# Designing a minibinder against a Pseudomonas immunity protein

The target is an Immunity protein 43 domain-containing protein from Pseudomonas.

Target sequence: MLILYQRRRQNNKSSHSNVVFERKPSQEEYEPNRQLVDFANEVQMHYTLAMKKEKYCPSFIDGVLNEVFYAGIYDEGMGESWYYVEPGETLASLPAKLILVTKDKKYDFDFRSAFGGHIISEHFFSIFETLSKGNWEIAKLDIVTPKGEKSGASNYYFIRQRAEHRESIEIIDRSNSNIDYRKTGEIKHIASLAVKPDVDKDVFSIRDTSLLGYIFFSAYAAEMLQKIELKGFEIVDSREIGKIGRA

Starting binder sequence: MSFAEEYITKLIERVLRRVNKHLSKEQFESLKNKALKTMIEEDDYDDEDVKNLILSGNPLVEYIQEVIARVA

The predicted pose of the binder on its target:
Amino acid sequence: MLILYQRRRQNNKSSHSNVVFERKPSQEEYEPNRQLVDFANEVQMHYTLAMKKEKYCPSFIDGVLNEVFYAGIYDEGMGESWYYVEPGETLASLPAKLILVTKDKKYDFDFRSAFGGHIISEHFFSIFETLSKGNWEIAKLDIVTPKGEKSGASNYYFIRQRAEHRESIEIIDRSNSNIDYRKTGEIKHIASLAVKPDVDKDVFSIRDTSLLGYIFFSAYAAEMLQKIELKGFEIVDSREIGKIGRA
Amino acid sequence: MSFAEEYITKLIERVLRRVNKHLSKEQFESLKNKALKTMIEEDDYDDEDVKNLILSGNPLVEYIQEVIARVA
Repeated sequence: MLILYQRRRQNNKSSHSNVVFERKPSQEEYEPNRQLVDFANEVQMHYTLAMKKEKYCPSFIDGVLNEVFYAGIYDEGMGESWYYVEPGETLASLPAKLILVTKDKKYDFDFRSAFGGHIISEHFFSIFETLSKGNWEIAKLDIVTPKGEKSGASNYYFIRQRAEHRESIEIIDRSNSNIDYRKTGEIKHIASLAVKPDVDKDVFSIRDTSLLGYIFFSAYAAEMLQKIELKGFEIVDSREIGKIGRA
Repeated sequence: MSFAEEYITKLIERVLRRVNKHLSKEQFESLKNKALKTMIEEDDYDDEDVKNLILSGNPLVEYIQEVIARVA
């Protein structure tokens, strides 16, 4: 339970080396202020994932989640209390195994956000499992066509974080973020997201409707993910979150 | 119908099918159109919001359920 997470010193200077894994600074004048800010901030950089359109990595997952296979598409599984509740009710625990019935013949991605959670490959899961602190619900996920034929190229998992286990929006460093608000006062769009330095988790989500589909990573976690060539997503500095999907 | 309206419509239809299996076709379309109008006109969802929803994979299930309850 405890072992591998402890080996990393939380504010480790090796996190500064994570900046290097992207590429060398340009040949233009190396600015001391940028260098000082990076070291003085003790590696307060955070990352998220942007879904990337690739072969067999569709932008929209056209299917339904069920506990058991039914030939064809059955929305009845998605009426269960682990997926949908009336306002004011509590969401039931995620089943240990789920089946996604999809019209797409083949999926070959390592990460997708869908169905109020995330669909991740076995490769992604092996890294996620070493980084998460157990506040995630996890289901093994079979992905099949309406005729029951395997559609996913990998073994998959469905993960989600219940609202009470998500980080409060108070972890957002508003003075260093660029946020647009709706008429209702709720967050509409985040051009740049800075997270306060005292978050001690390698993997987390933030409790806000505008961020429900996002999963966040420490610099250490992002470095771990980058060591594996993964399909269908890219790792993005959270300060660049507003640029995701811009052409 | 715009791409944004089409995408939001698909999300709304998914939620309606799971919770309102006894709706007539007319009732289904009426709730769908009211919910779509609420999201766009009252709650200020626009094309940029839809692009972000697609990229994040955010299904908005709980929010859409609340919207449907408001307009029902």

Every structure described here, and every gain, loss or lack of change in binding, is computed rather than measured.

1. With the starting binder as the reference, what does the loop change G57N do? Prediction: The design ranks worse, and the reference stays. Asparagine adds a side chain where glycine has none, but neither binder can be placed reliably on the target, so contacts cannot explain the result.

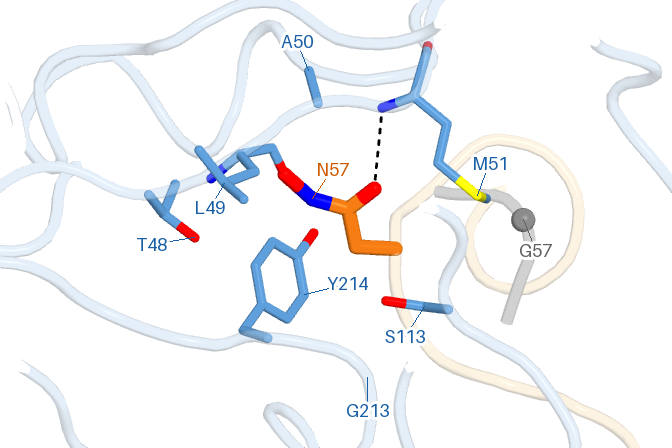
G57N is shown with the old binder laid onto the new pose, the old residue in gray, the new in orange, and target residues including M51, S113 and Y214 in blue. The close-ups each come from a single predicted structure, whose polar contacts are dashed; the description keeps to bonds found in a majority of the models.

2. How does D44N+L55F, in a loop and helix 3 respectively, compare? Prediction: Predicted binding is reduced, and neither change is kept. The pair removes a negative charge and enlarges a hydrophobic side chain. The binding arrangement remains uncertain, leaving the cause open.

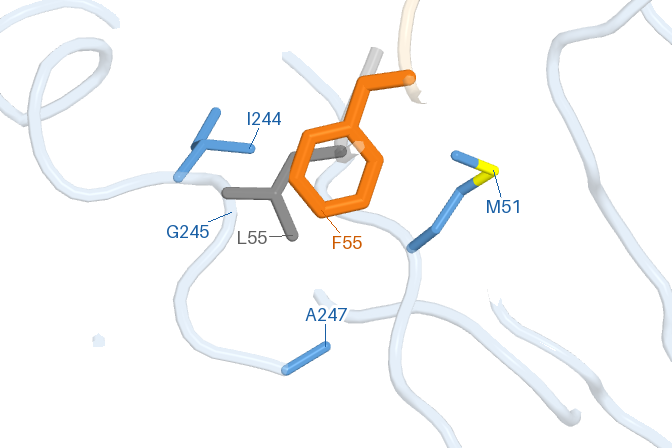
L55F is shown with target M51, I244, G245 and A247.

3. What follows from S56Q in helix 3? Prediction: Predicted affinity increases greatly, and this design becomes the reference. The binder now takes up a well-defined position, with Q56 hydrogen-bonding to the backbone of target S210 and G213 and resting against target G213 and Y214. Glutamine probably reaches backbone groups that the shorter serine cannot.

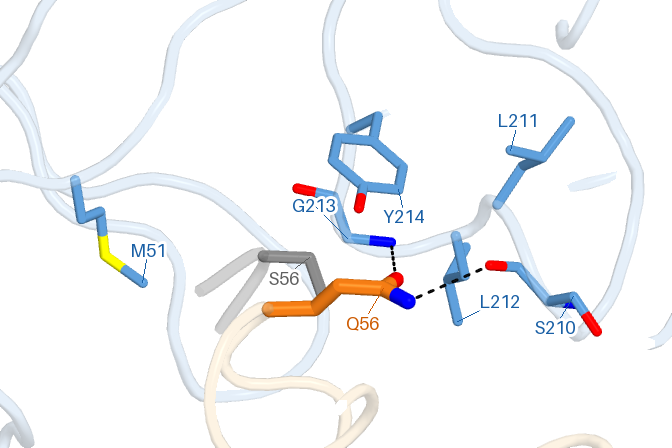
S56Q is shown with target S210, G213 and Y214.

4. What is the effect of D49F, also in helix 3? Prediction: The design is predicted to bind more weakly, so D49 stays. Aspartate forms salt bridges with target R182 and K188. Phenylalanine lies against both, and against target S210, but cannot complement their positive charges. This patch appears to value charge pairing over added hydrophobic surface.

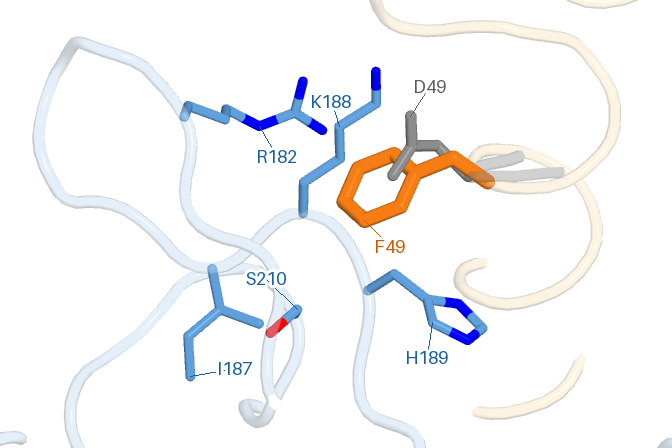
D49F is shown with target R182, K188 and S210.

5. How do the loop changes Y45G+L60R fare? Prediction: The design ranks far worse and is set aside. In the reference, Y45 leans on target R182 and L60 grazes target T209; afterward, the binder has no dependable placement. Losing the ring, loosening the loop or adding a positive charge could each contribute.

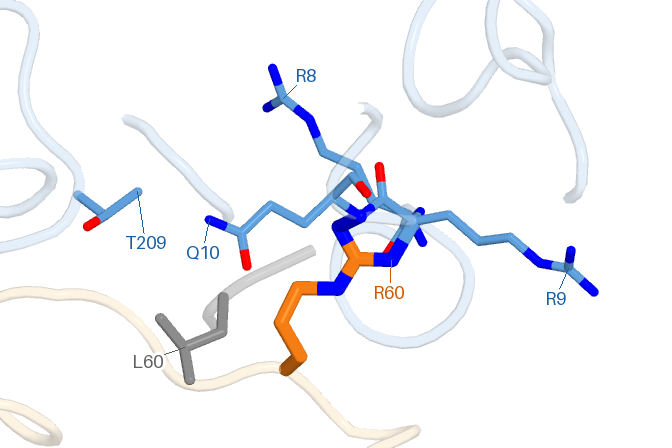
L60R is shown with target R8, R9, Q10 and T209.

6. What happens with I54V+Q65M, in helices 3 and 4? Prediction: Predicted affinity decreases sharply, and the reference stands. Position 54 makes little contact in either design. Q65 hydrogen-bonds to the backbone of target V85, whereas methionine keeps only the packing. The binder also shifts, and its E62 loses a salt bridge to target R166. The missing hydrogen bond is a plausible cause, though I54V may share responsibility.

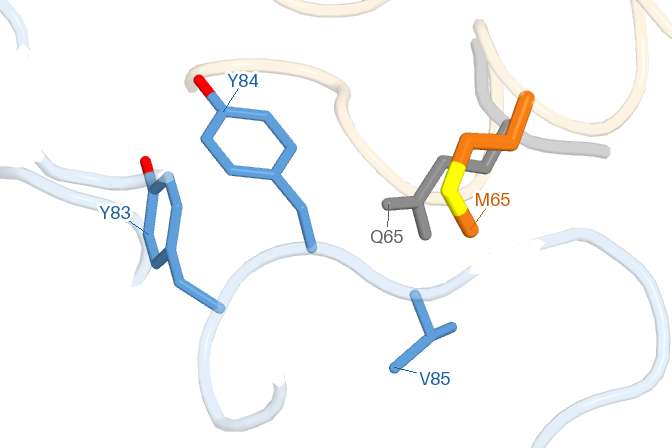
Q65M is shown with target Y83, Y84 and V85.

7. How does Y63K in helix 4 affect the design? Prediction: Predicted binding is improved, and Y63K joins the reference. Lysine preserves tyrosine's contact with target T209 and adds a salt bridge to target E186, suggesting that a long chain with a positive tip suits this site. Elsewhere, binder G57 gains a backbone hydrogen bond with target G116, while binder Q56 loses its bond to target S210.

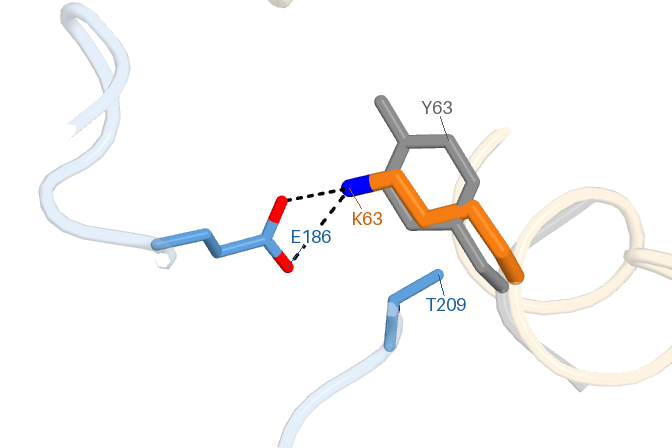
Y63K is shown with target E186 and T209.

8. What does N20Y+D43E do, in a loop and helix 2? Prediction: The design is predicted to bind more tightly, and both changes carry forward. N20 only skims target P87, while tyrosine settles against it, as aromatic rings often do with proline. E43 retains the backbone hydrogen bond to target R182 but brings its negative charge near target E186. The tyrosine contact looks the more favorable, although the pair does not separate their effects.

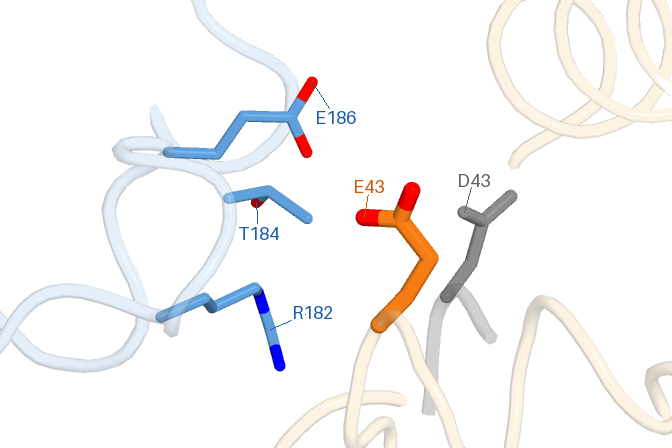
D43E is shown with target R182, T184 and E186.

9. Where does the loop pair Y45I+G57N rank? Prediction: It ranks far worse, and neither change is kept. Isoleucine retains little of tyrosine's contact with target R182. N57 gives up glycine's backbone hydrogen bonds with target F115 and G116, bonding instead to the backbone of target S59 and S113. Binder L53 also leaves target T209 and S210. The added side chain may displace the loop, compounding the loss at position 45.

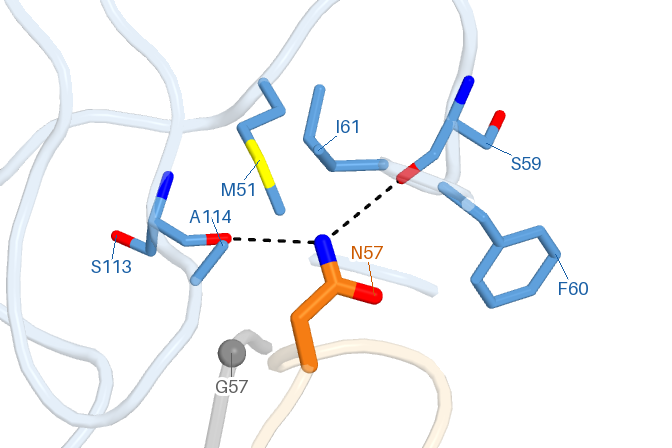
G57N is shown with target S59, F60, S113 and A114.

10. What comes of the neighboring loop changes N58M+P59L? Prediction: Predicted affinity decreases, so the reference is retained. Methionine contacts target G116, L212 and G213 but lacks asparagine's hydrogen bond to the backbone of target T209. Leucine trades proline's packing against target F115 for a faint contact with target Y83. Binder G57 also loses its bond to target G116, suggesting that the original pair helps shape the loop.

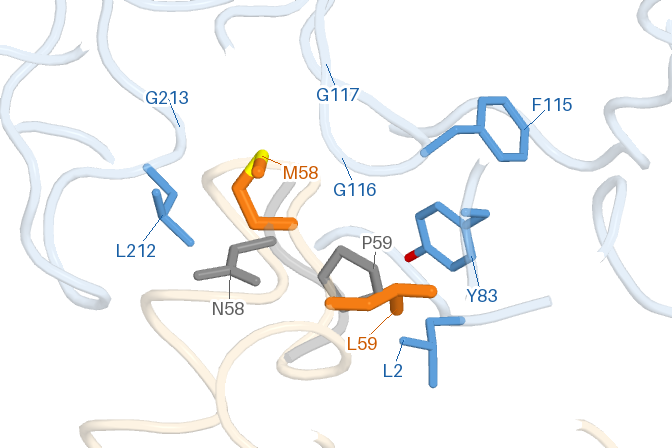
N58M+P59L is shown with target Y83, F115, G116, L212 and G213.

11. How does L55Y in helix 3 compare? Prediction: Predicted binding is essentially unchanged, and L55 stays. Both side chains merely brush target M51 and S59. The position seems too peripheral for the ring and hydroxyl to add much.

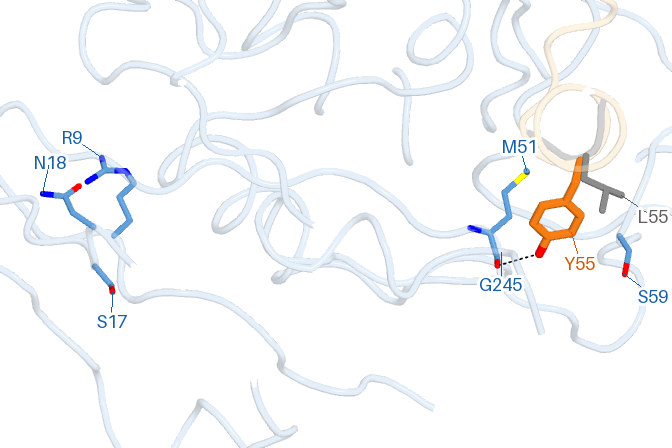
L55Y is shown with target M51, S59 and G245.

12. What is the result of V19Y+E62Q, in helices 1 and 4? Prediction: The design is predicted to bind more weakly and is dropped. V19 sits against target Y84, V85 and E86. Tyrosine hydrogen-bonds to target E86 and reaches target P87, but binder Y20 loses its own contact with that proline. Meanwhile, E62Q exchanges a salt bridge to target R166 for packing against target V85. The lost charge pair, competition between the tyrosines, or both could explain the decline.

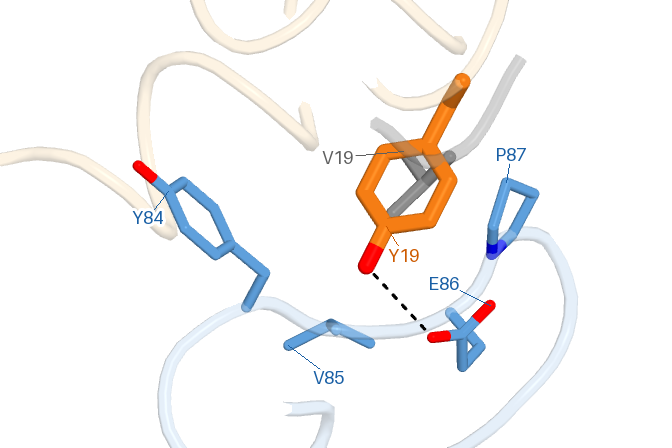
V19Y is shown with target Y84, V85, E86 and P87.

13. How does V15M+G57H fare, in helix 1 and the loop after helix 3? Prediction: Predicted binding is reduced, and the reference holds. Either residue at position 15 contacts target Y84. Histidine meets target M51, F60 and S113 and bonds to the backbone of target S59, but glycine's bonds with target F115 and G116 disappear. As in design 9, new side-chain contacts seem a poor exchange for backbone pairing, though V15M is not tested separately.

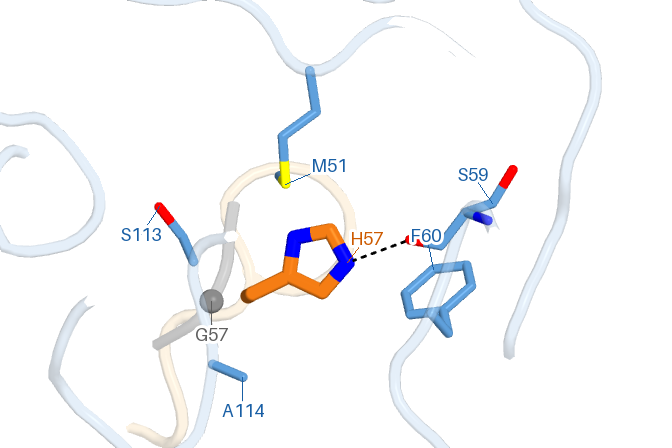
G57H is shown with target M51, S59, F60 and S113.

14. What happens with F3H+E43Y, in helices 1 and 2? Prediction: The design ranks about the same, and neither change is adopted. Position 3 makes no lasting target contact with either residue. Y43 removes the like-charge pairing with target E186 and lies against target T184 and E186, with no clear net benefit. The hydrogen bond to target R182 persists, and its reliance on backbone may explain the tolerance.

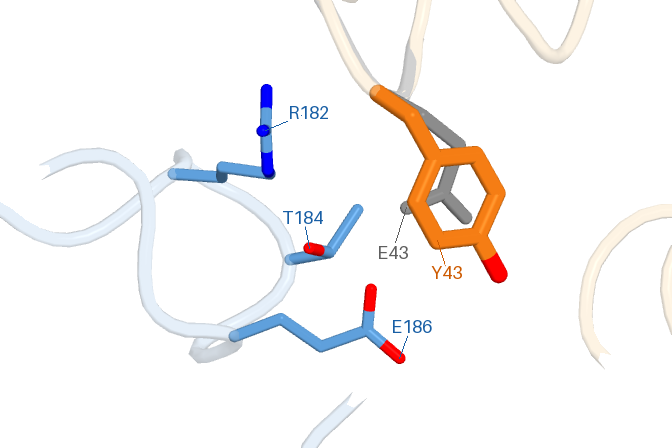
E43Y is shown with target R182, T184 and E186.

15. What does F3M+D49A do, in helices 1 and 3? Prediction: Predicted affinity decreases, and the pair is discarded. Position 3 again has no stable contact. Alanine loses the salt bridges to target R182 and K188 and scarcely reaches the arginine. Together with D49F, this points to a need for negative charge at position 49, although F3M could affect the binder's own fold.

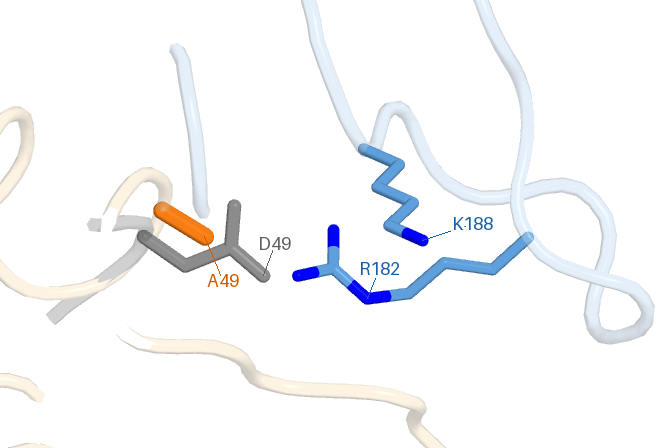
D49A is shown with target R182 and K188.

16. How does G57I+Q65D, in a loop and helix 4, compare? Prediction: Predicted binding is greatly reduced, so the reference remains. There, G57 pairs with the backbone of target F115 and G116, while Q65 bonds to the backbone of target Y83 and V85. The new design cannot be positioned with confidence. Branched isoleucine may crowd the loop, and aspartate is shorter than glutamine and lacks its hydrogen-bond donor, so either change could be disruptive.

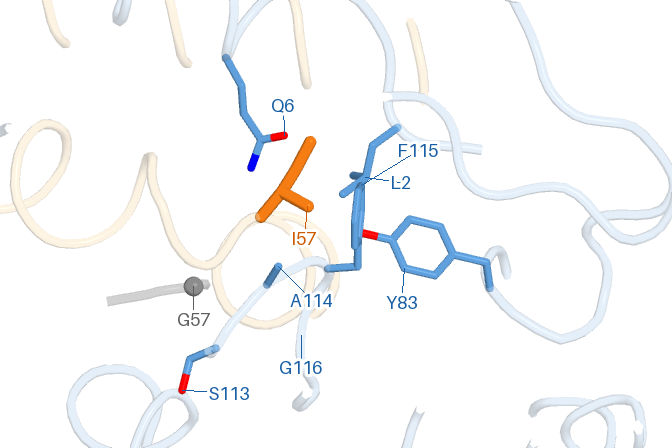
G57I is shown with the variant laid onto the earlier design's pose, beside target S113, A114, F115 and G116.

17. What is the effect of R14Y in helix 1? Prediction: Predicted affinity stays about level, and R14 is retained. Both residues rest against target Y84. Tyrosine also contacts target M1 and bonds to the backbone of target G77, but binder V19 and L53 lose contact with target V85 and T209, respectively. These gains and losses may cancel.

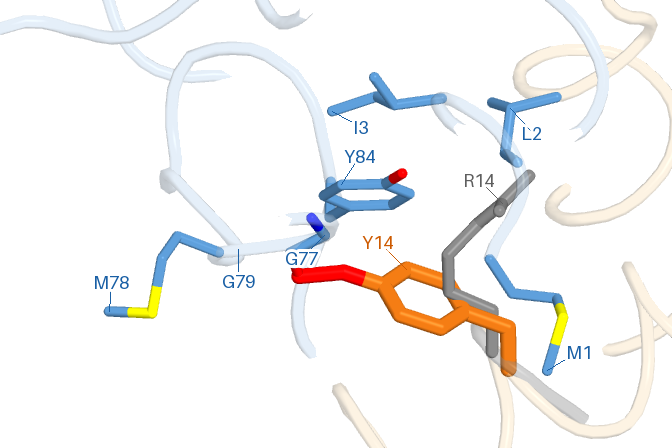
R14Y is shown with target M1, G77 and Y84.

18. Where does Y20N+Q56V, in a loop and helix 3, rank? Prediction: It ranks worse and is not kept. Asparagine gives up most of the contact with target P87, consistent with a useful role for tyrosine in design 8. Valine maintains glutamine's contact with target Y214 and adds target G213, yet binder L53 loses target T209 and S210. Either change could account for the result.

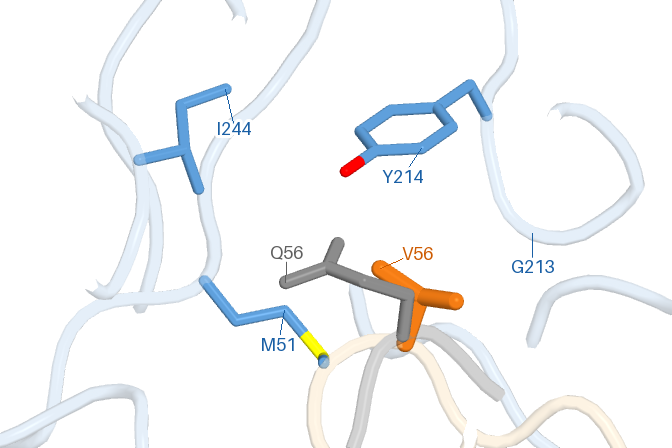
Q56V is shown with target M51, G213, Y214 and I244.

The best design overall is design 8, which carries N20Y+D43E+S56Q+Y63K. It ranks far better than the start and has a confidently predicted interface.

Final binder sequence: MSFAEEYITKLIERVLRRVYKHLSKEQFESLKNKALKTMIEEEDYDDEDVKNLILQGNPLVEKIQEVIARVA

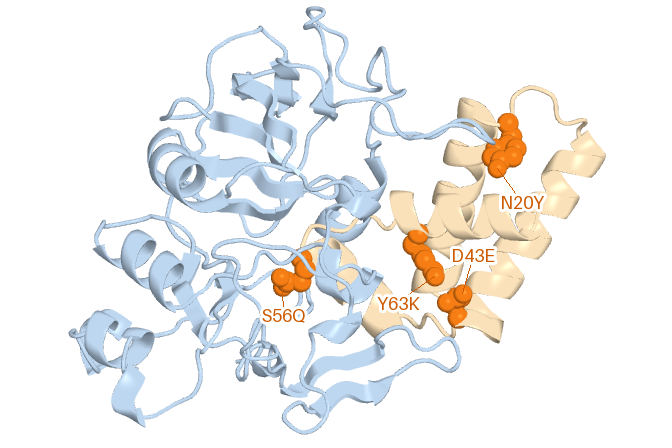
The whole final complex is shown with the target in pale blue, the binder in pale orange, and the side chains that differ from the start as orange spheres.

For this target, the predictions favor a close-fitting loop supported by amide side chains that reach the target's backbone. Binder G57 pairs with target F115 and G116, N58 bonds to target T209, and P59 rests on target F115. Binder Q65 bonds to target Y83 and V85. Glutamine at position 56 gives a large predicted gain over serine, although its remaining contact in the final design is packing against target Y214.

The predictions also favor complementary charges: acidic binder D49 for target R182 and K188, acidic E62 for target R166, and basic K63 for target E186. Aromatic binder Y20 and Y45 appear well suited to target P87 and R182, respectively, while hydrophobic V15 and V19 cover target Y84. The evidence is most direct at binder positions 49, 56, 57 and 63, where changes are tested alone.

The predictions argue against adding a side chain at binder position 57, removing the charge at 49, or trading the hydrogen bonds at 58 and 65 for hydrophobic bulk. Tyrosine at 14, 43 or 55 appears tolerated but brings no clear predicted gain.